The target was methylated-DNA--[protein]-cysteine S-methyltransferase from a Syntrophomonadaceae bacterium.

Target sequence: MKEAFRQLELYLAGKLKRFDLPLKAEGTPFMKKVWEKLVEVPYGTTASYKDLAIASGNPKAVRAVGMANARNPIAIFIPCHRIIGTNGKLVGYGGGLELKTWLLDMEASHSLEELPGR

Starting minibinder sequence: MFTKEDLKELAKEMKDSDKLVKEVLEVLDEIDPENQRLLSQALVILAMIRLALSSGDSKQSEKKIKRYLKMLRKIVKNQ

Folding the sequences together gives this model.
Amino acid sequence: MKEAFRQLELYLAGKLKRFDLPLKAEGTPFMKKVWEKLVEVPYGTTASYKDLAIASGNPKAVRAVGMANARNPIAIFIPCHRIIGTNGKLVGYGGGLELKTWLLDMEASHSLEELPGR
Amino acid sequence: MFTKEDLKELAKEMKDSDKLVKEVLEVLDEIDPENQRLLSQALVILAMIRLALSSGDSKQSEKKIKRYLKMLRKIVKNQ
């Protein structure tokens, strides 16, 4: 728990862009596949629900991917905030949309300042 | 993976007024201890509050903390 919080504070400060934690999330094999692919979405970037469905091995399973993302029990450490609608709109489950926006803005601000033209 | 008790202990470690700590603890008390997703979101907001306290500009810090506490209340209310 303390190591996770230490990394979280570094992440929020823009000093850590990839968590290094033994994450264990219970779910169906498909849900676990979705979460594995979610972890691969880089800091400061986003992917669509369709992108994630393709990456998870079933391009037609967009609703099931949305469900898996909404049921992510380790929010932010498995970066559910980095998945957006195919039209670029932020969509979310419940009252967490302002947190999602805040995290995306924070990641973008630290990506542009550190890696211009990479 | 996070417990409600872990979050409350981290909140008590904030170096600020007893009023802010009490307000945060009251909101955390409302979280269903089995709701791991909500506990994870609350942990992130708690870390955001702690970083705002360390910023040094008390006027900006107060504005950020008020906003983050409102965000915490909203996600807990909508559980």

All structures and binding outcomes here were predictions, with no experimental measurements behind them.

The first variant changed binder methionine 1 to tryptophan and ranked worse than the parent sequence, which at this point was the starting design. From its terminal loop, Met1 had rested against the target's Ile74. The indole kept that contact and also reached Ala4, Leu23 and Phe77, so the loss was not explained by the contacts.

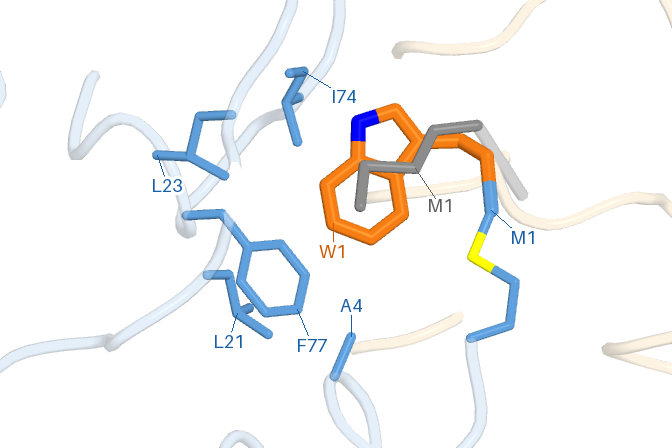
Binder methionine 1 to tryptophan near target Ala4, Leu23, Ile74 and Phe77, with the old side chain gray, the new one orange and target residues blue. Dashes in these pictures mark polar contacts in a single prediction; only those that persist from model to model count as bonds in the text.

Changing aspartate 6 to leucine, in the binder's first helix, left computed binding about level. Both side chains lay against the target's Met1. A nonpolar residue might have been expected to suit a methionine neighbor, but it found no additional partner.

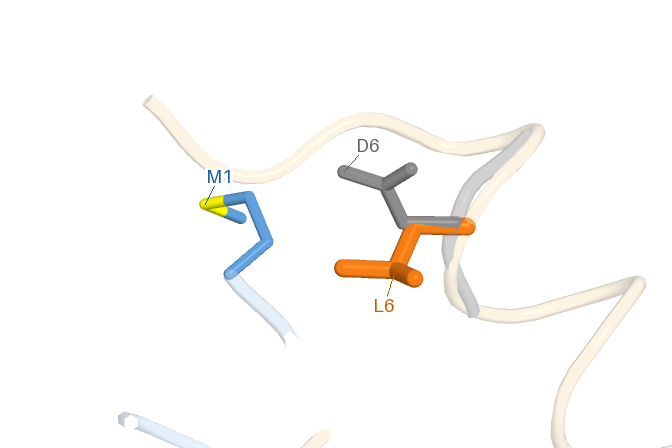
Binder aspartate 6 to leucine beside target Met1.

Alanine 47 to tyrosine, in the binder's third helix, gave a predicted loss. Alanine had fitted against target Phe5 and Leu8, whereas tyrosine met Leu12 instead. Binder Arg37 and Ser40 also lost their hydrogen bonds to the target backbone at Asn69 and Pro73, respectively. The ring was probably too large for the space and shifted the helix.

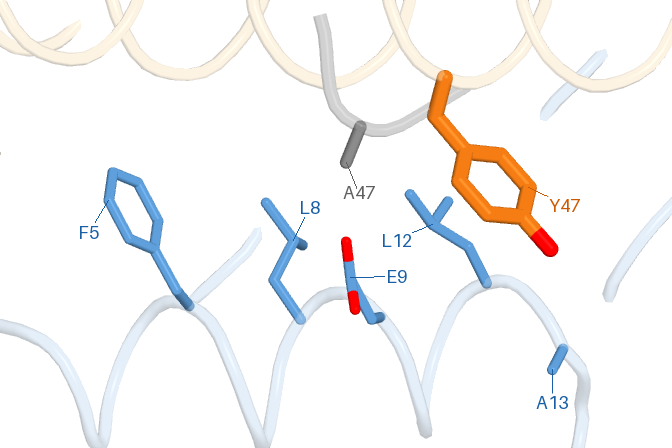
Binder alanine 47 to tyrosine, with target Phe5, Leu8, Glu9, Leu12 and Ala13.

With arginine 67 changed to tyrosine in the fourth helix, the binder ranked about the same. Arginine's salt bridge to target Glu98 gave way to a glancing contact. Binder Lys74 formed its own salt bridge with that glutamate, which may have compensated.

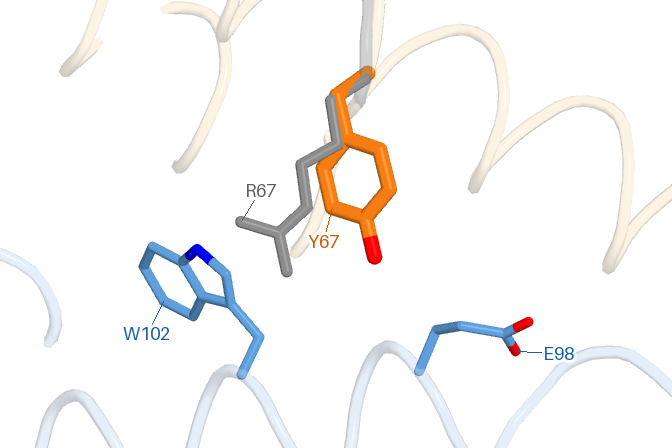
Binder arginine 67 to tyrosine near target Glu98 and Trp102.

Isoleucine 75 to valine, further along the same binder helix, made little difference to predicted affinity. Isoleucine had only grazed target Gly95 and Gly96, and valine brushed these and Gly94. So light a contact apparently left little to lose by shortening the side chain.

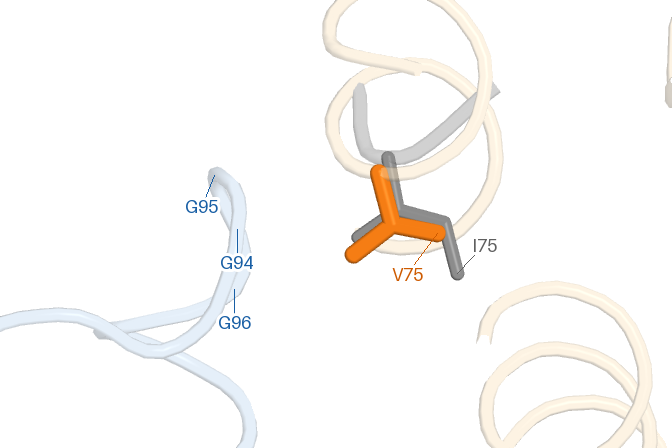
Binder isoleucine 75 to valine opposite target Gly94, Gly95 and Gly96.

The variant with leucine 43 changed to isoleucine, in the third helix, was comparable to the parent sequence by the score. Leucine had touched target Phe5, Leu8 and Phe77, while its isomer retained only Phe5. The narrower reach seemed tolerable with a side chain that was still hydrophobic.

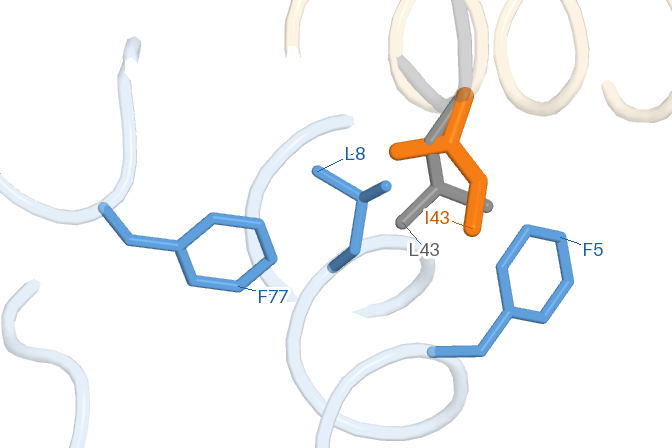
Binder leucine 43 to isoleucine, with target Phe5, Leu8 and Phe77.

Computed binding held steady when glutamine 36, also in the third helix, became alanine. Both residues sat against target Pro73, suggesting that a methyl group sufficed and that the amide had contributed little.

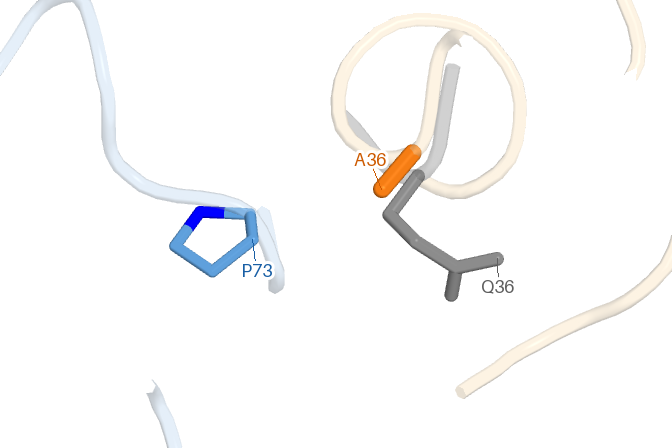
Binder glutamine 36 to alanine next to target Pro73.

Tyrosine 68 to lysine, in the fourth helix, ranked far worse. Tyrosine had both leaned against target Trp102 and hydrogen-bonded to it. Lysine did neither, instead touching Leu99 and bonding to the Gly95 backbone. Other contacts disappeared too, including the bond from binder Arg37 to target Asn69. A flexible, charged chain was apparently a poor replacement for an aromatic partner to the tryptophan.

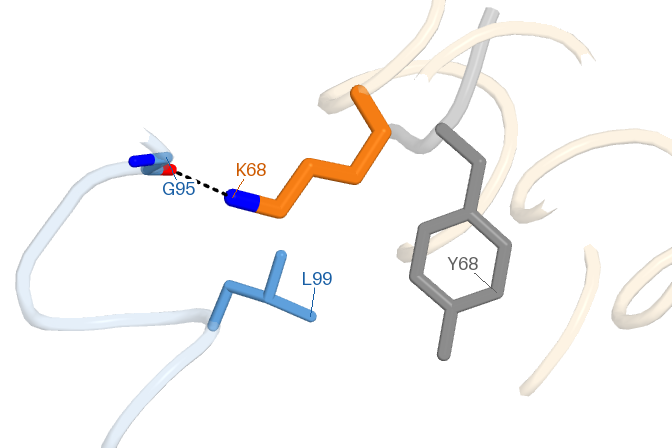
Binder tyrosine 68 to lysine near target Gly95 and Leu99, with the old binder superimposed on the new pose.

Predicted affinity fell on changing methionine 48 to serine in the third helix. Methionine had spanned target Leu12, Leu99 and Trp102, but serine reached only the tryptophan. The hydrogen bond from binder Tyr68 to Trp102 was lost, as were those from Arg37 and Ser40 to target Asn69 and Pro73. The small polar residue probably left a hydrophobic hollow unfilled.

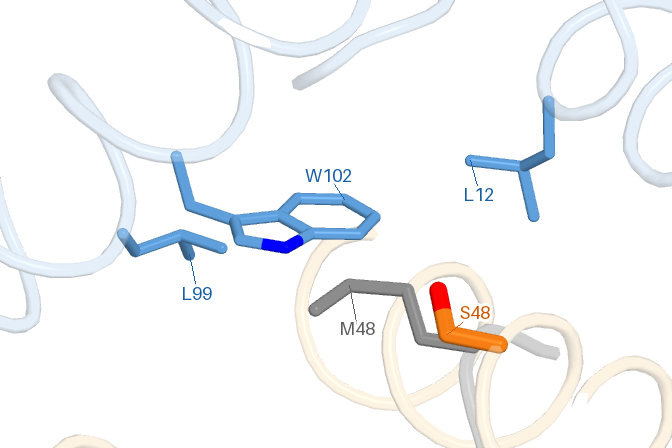
Binder methionine 48 to serine, with target Leu12, Leu99 and Trp102.

Isoleucine 45 to valine, in the same helix, produced no clear predicted gain or loss. Valine preserved the contact with target Leu99, and binder Ile75 now touched that leucine too. A slightly smaller branched side chain seemed sufficient.

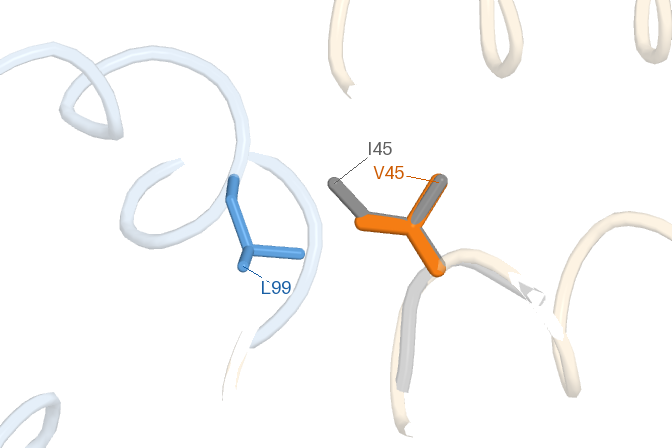
Binder isoleucine 45 to valine beside target Leu99.

Aspartate 6 to glutamate left the ranking essentially unchanged. The longer acid still lay against target Met1, while binder Ser40 switched its hydrogen bond from the backbone of target Pro73 to that of Ala75. Together with the leucine variant, this suggested that position 6 was fairly indifferent to charge.

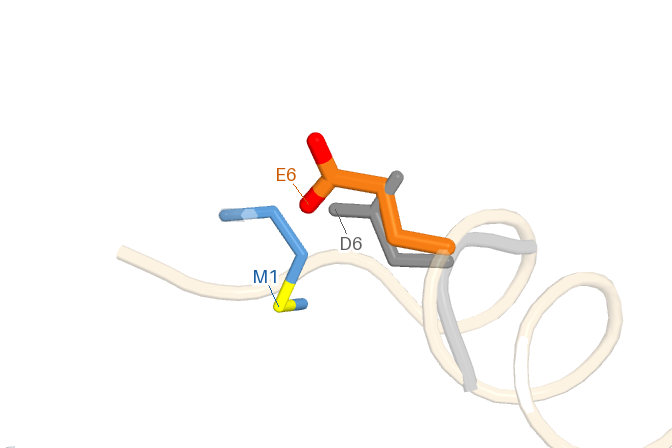
Binder aspartate 6 to glutamate beside target Met1.

Methionine 71 to tyrosine, in the fourth helix, brought a large predicted loss. Methionine had lain against target Glu98 and Leu99. Tyrosine kept both contacts and added a hydrogen bond to the Gly95 backbone, but binder Ile45 and Met48 no longer touched Leu99. The rigid ring may have disrupted the hydrophobic cluster around that leucine.

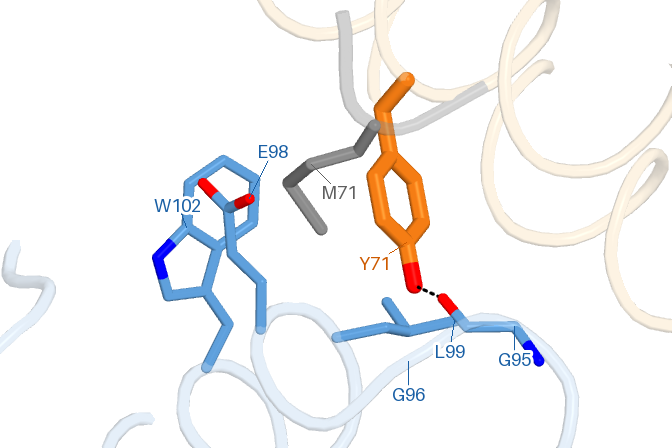
Binder methionine 71 to tyrosine, with target Gly95, Gly96, Glu98, Leu99 and Trp102.

Methionine 71 to lysine was far inferior by the score. Lysine still touched target Leu99 and formed a salt bridge with Glu98. However, binder Ile45 and Met48 again parted from Leu99, and Val44 lost target Leu8. Both substitutions thus traded surrounding nonpolar contacts for a polar bond, suggesting that the site needed a side chain both pliable and nonpolar.

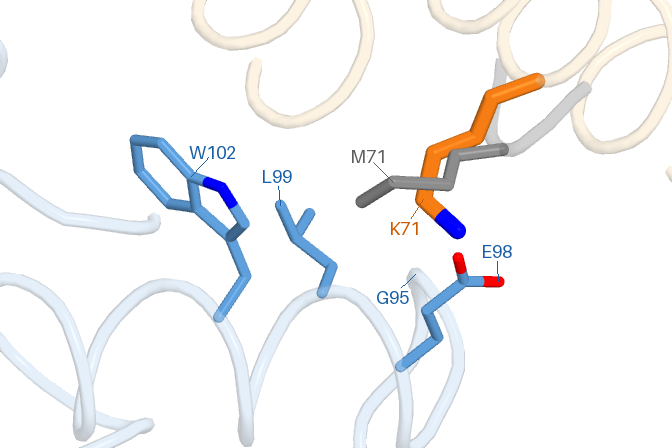
Binder methionine 71 to lysine, with target Gly95, Glu98, Leu99 and Trp102.

Computed binding went down when serine 40, in the third helix, became methionine. Serine had nestled against target Ile74 and Ala75 while hydrogen-bonding to the Pro73 backbone. Methionine gave up all this for Phe77, with which binder Phe2 and Leu43 lost contact, and the bond from binder Arg37 to target Asn69 also broke. The close approach to this target loop probably suited a small side chain with a hydroxyl.

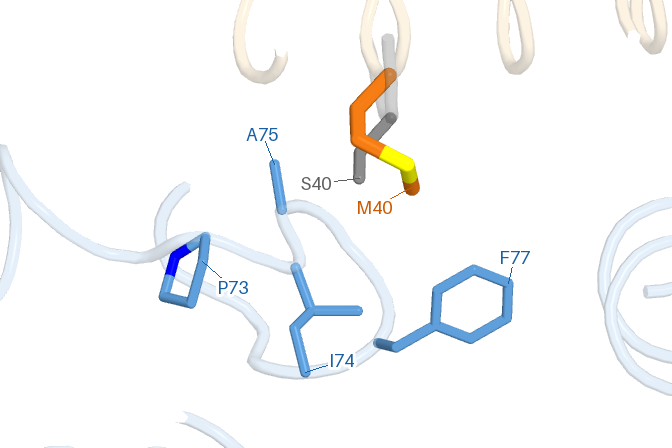
Binder serine 40 to methionine, with target Pro73, Ile74, Ala75 and Phe77.

Alanine 47 to valine ranked about level with the parent sequence. Valine retained target Phe5 and Leu8 and extended to Glu9 and Leu12, although binder Leu43 lost its contact with Phe5. Set beside the tyrosine result, this implied room for modest growth but not for a large ring.

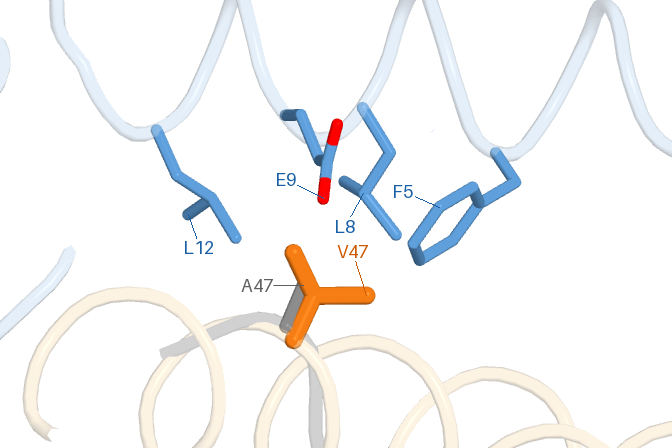
Binder alanine 47 to valine, with target Phe5, Leu8, Glu9 and Leu12.

Leucine 10 to tryptophan, in the first helix, gave a predicted gain and was carried forward as the new parent sequence. Leucine had touched only target Phe5, whereas tryptophan covered Glu9 as well, and binder Ala47 and Arg50 lost their contacts with Phe5. The broad indole plausibly made a better partner for the phenylalanine and the helix surface around it. Binder Ser40 moved its hydrogen bond to target Ala75, but the same switch had brought no benefit in the Glu6 variant.

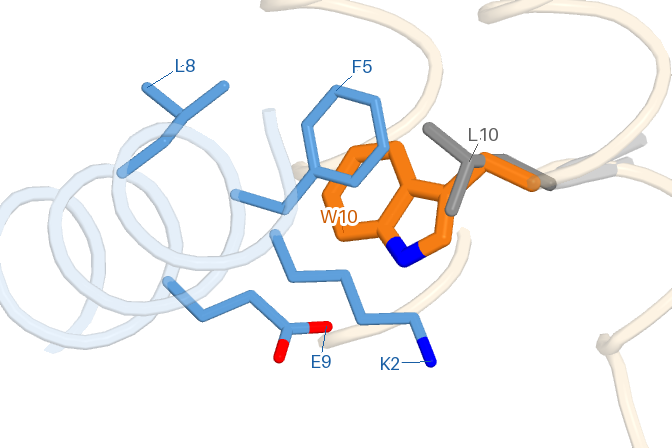
Binder leucine 10 to tryptophan, with target Lys2, Phe5, Leu8 and Glu9.

On the Trp10 background, leucine 51 to arginine in the third helix raised predicted affinity, and this substitution was also kept. Leucine had contacted target Leu12, and arginine reached both Leu12 and Ala13. The backbone of binder Arg37 also gained a hydrogen bond to that of target Pro73. Arg51 made no salt bridge with the target, so any direct benefit more likely came from its long chain lying along the helix, with the charged tip perhaps left in water.

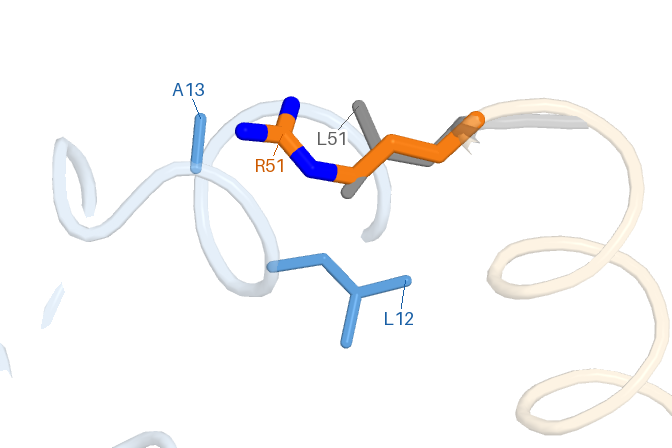
Binder leucine 51 to arginine beside target Leu12 and Ala13.

The best design combined leucine 10 to tryptophan with leucine 51 to arginine. It ranked better than the starting design, and its interface was predicted with confidence.

Final sequence: MFTKEDLKEWAKEMKDSDKLVKEVLEVLDEIDPENQRLLSQALVILAMIRRALSSGDSKQSEKKIKRYLKMLRKIVKNQ

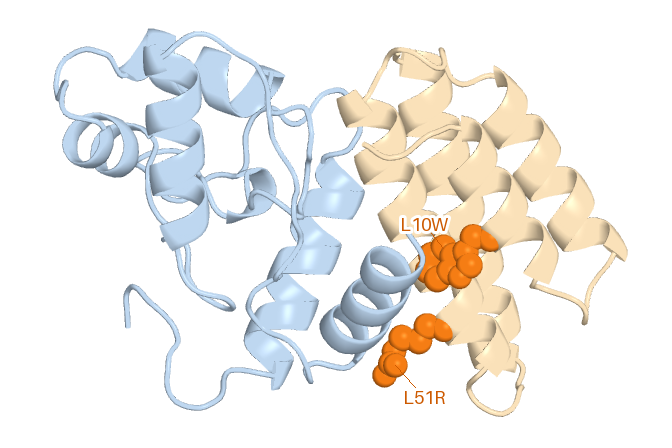
The whole final complex, with the target pale blue, the binder pale orange and the substituted side chains Trp10 and Arg51 as orange spheres.

Overall, the predictions favored a binder that covered the hydrophobic surface formed by target Phe5, Leu8, Leu12, Leu99 and Trp102. On the binder, that meant long, flexible, nonpolar methionines at 48 and 71, an aromatic hydrogen-bonding tyrosine at 68, and a compact alanine or valine at 47, supported by aliphatic residues at 43, 44 and 45. Along the target's first helix, they favored a broad aromatic at binder position 10 and a long arginine at 51.

The polar anchor was the target backbone from Asn69 to Ala75, held by binder Ser40 and Arg37. Arg37 was never substituted, but every variant that lost its bond to Asn69 ranked worse. Binder positions 6, 36, 67 and 75 tolerated the substitutions tried, though a positive partner for target Glu98 may still have mattered.

The predictions argued against large rings at binder positions 1, 47 and 71, bulk at 40, a small polar residue at 48, and lysine at 68 or 71. A new hydrogen bond or salt bridge did not pay off when the hydrophobic contacts around target Leu99 were lost along the way.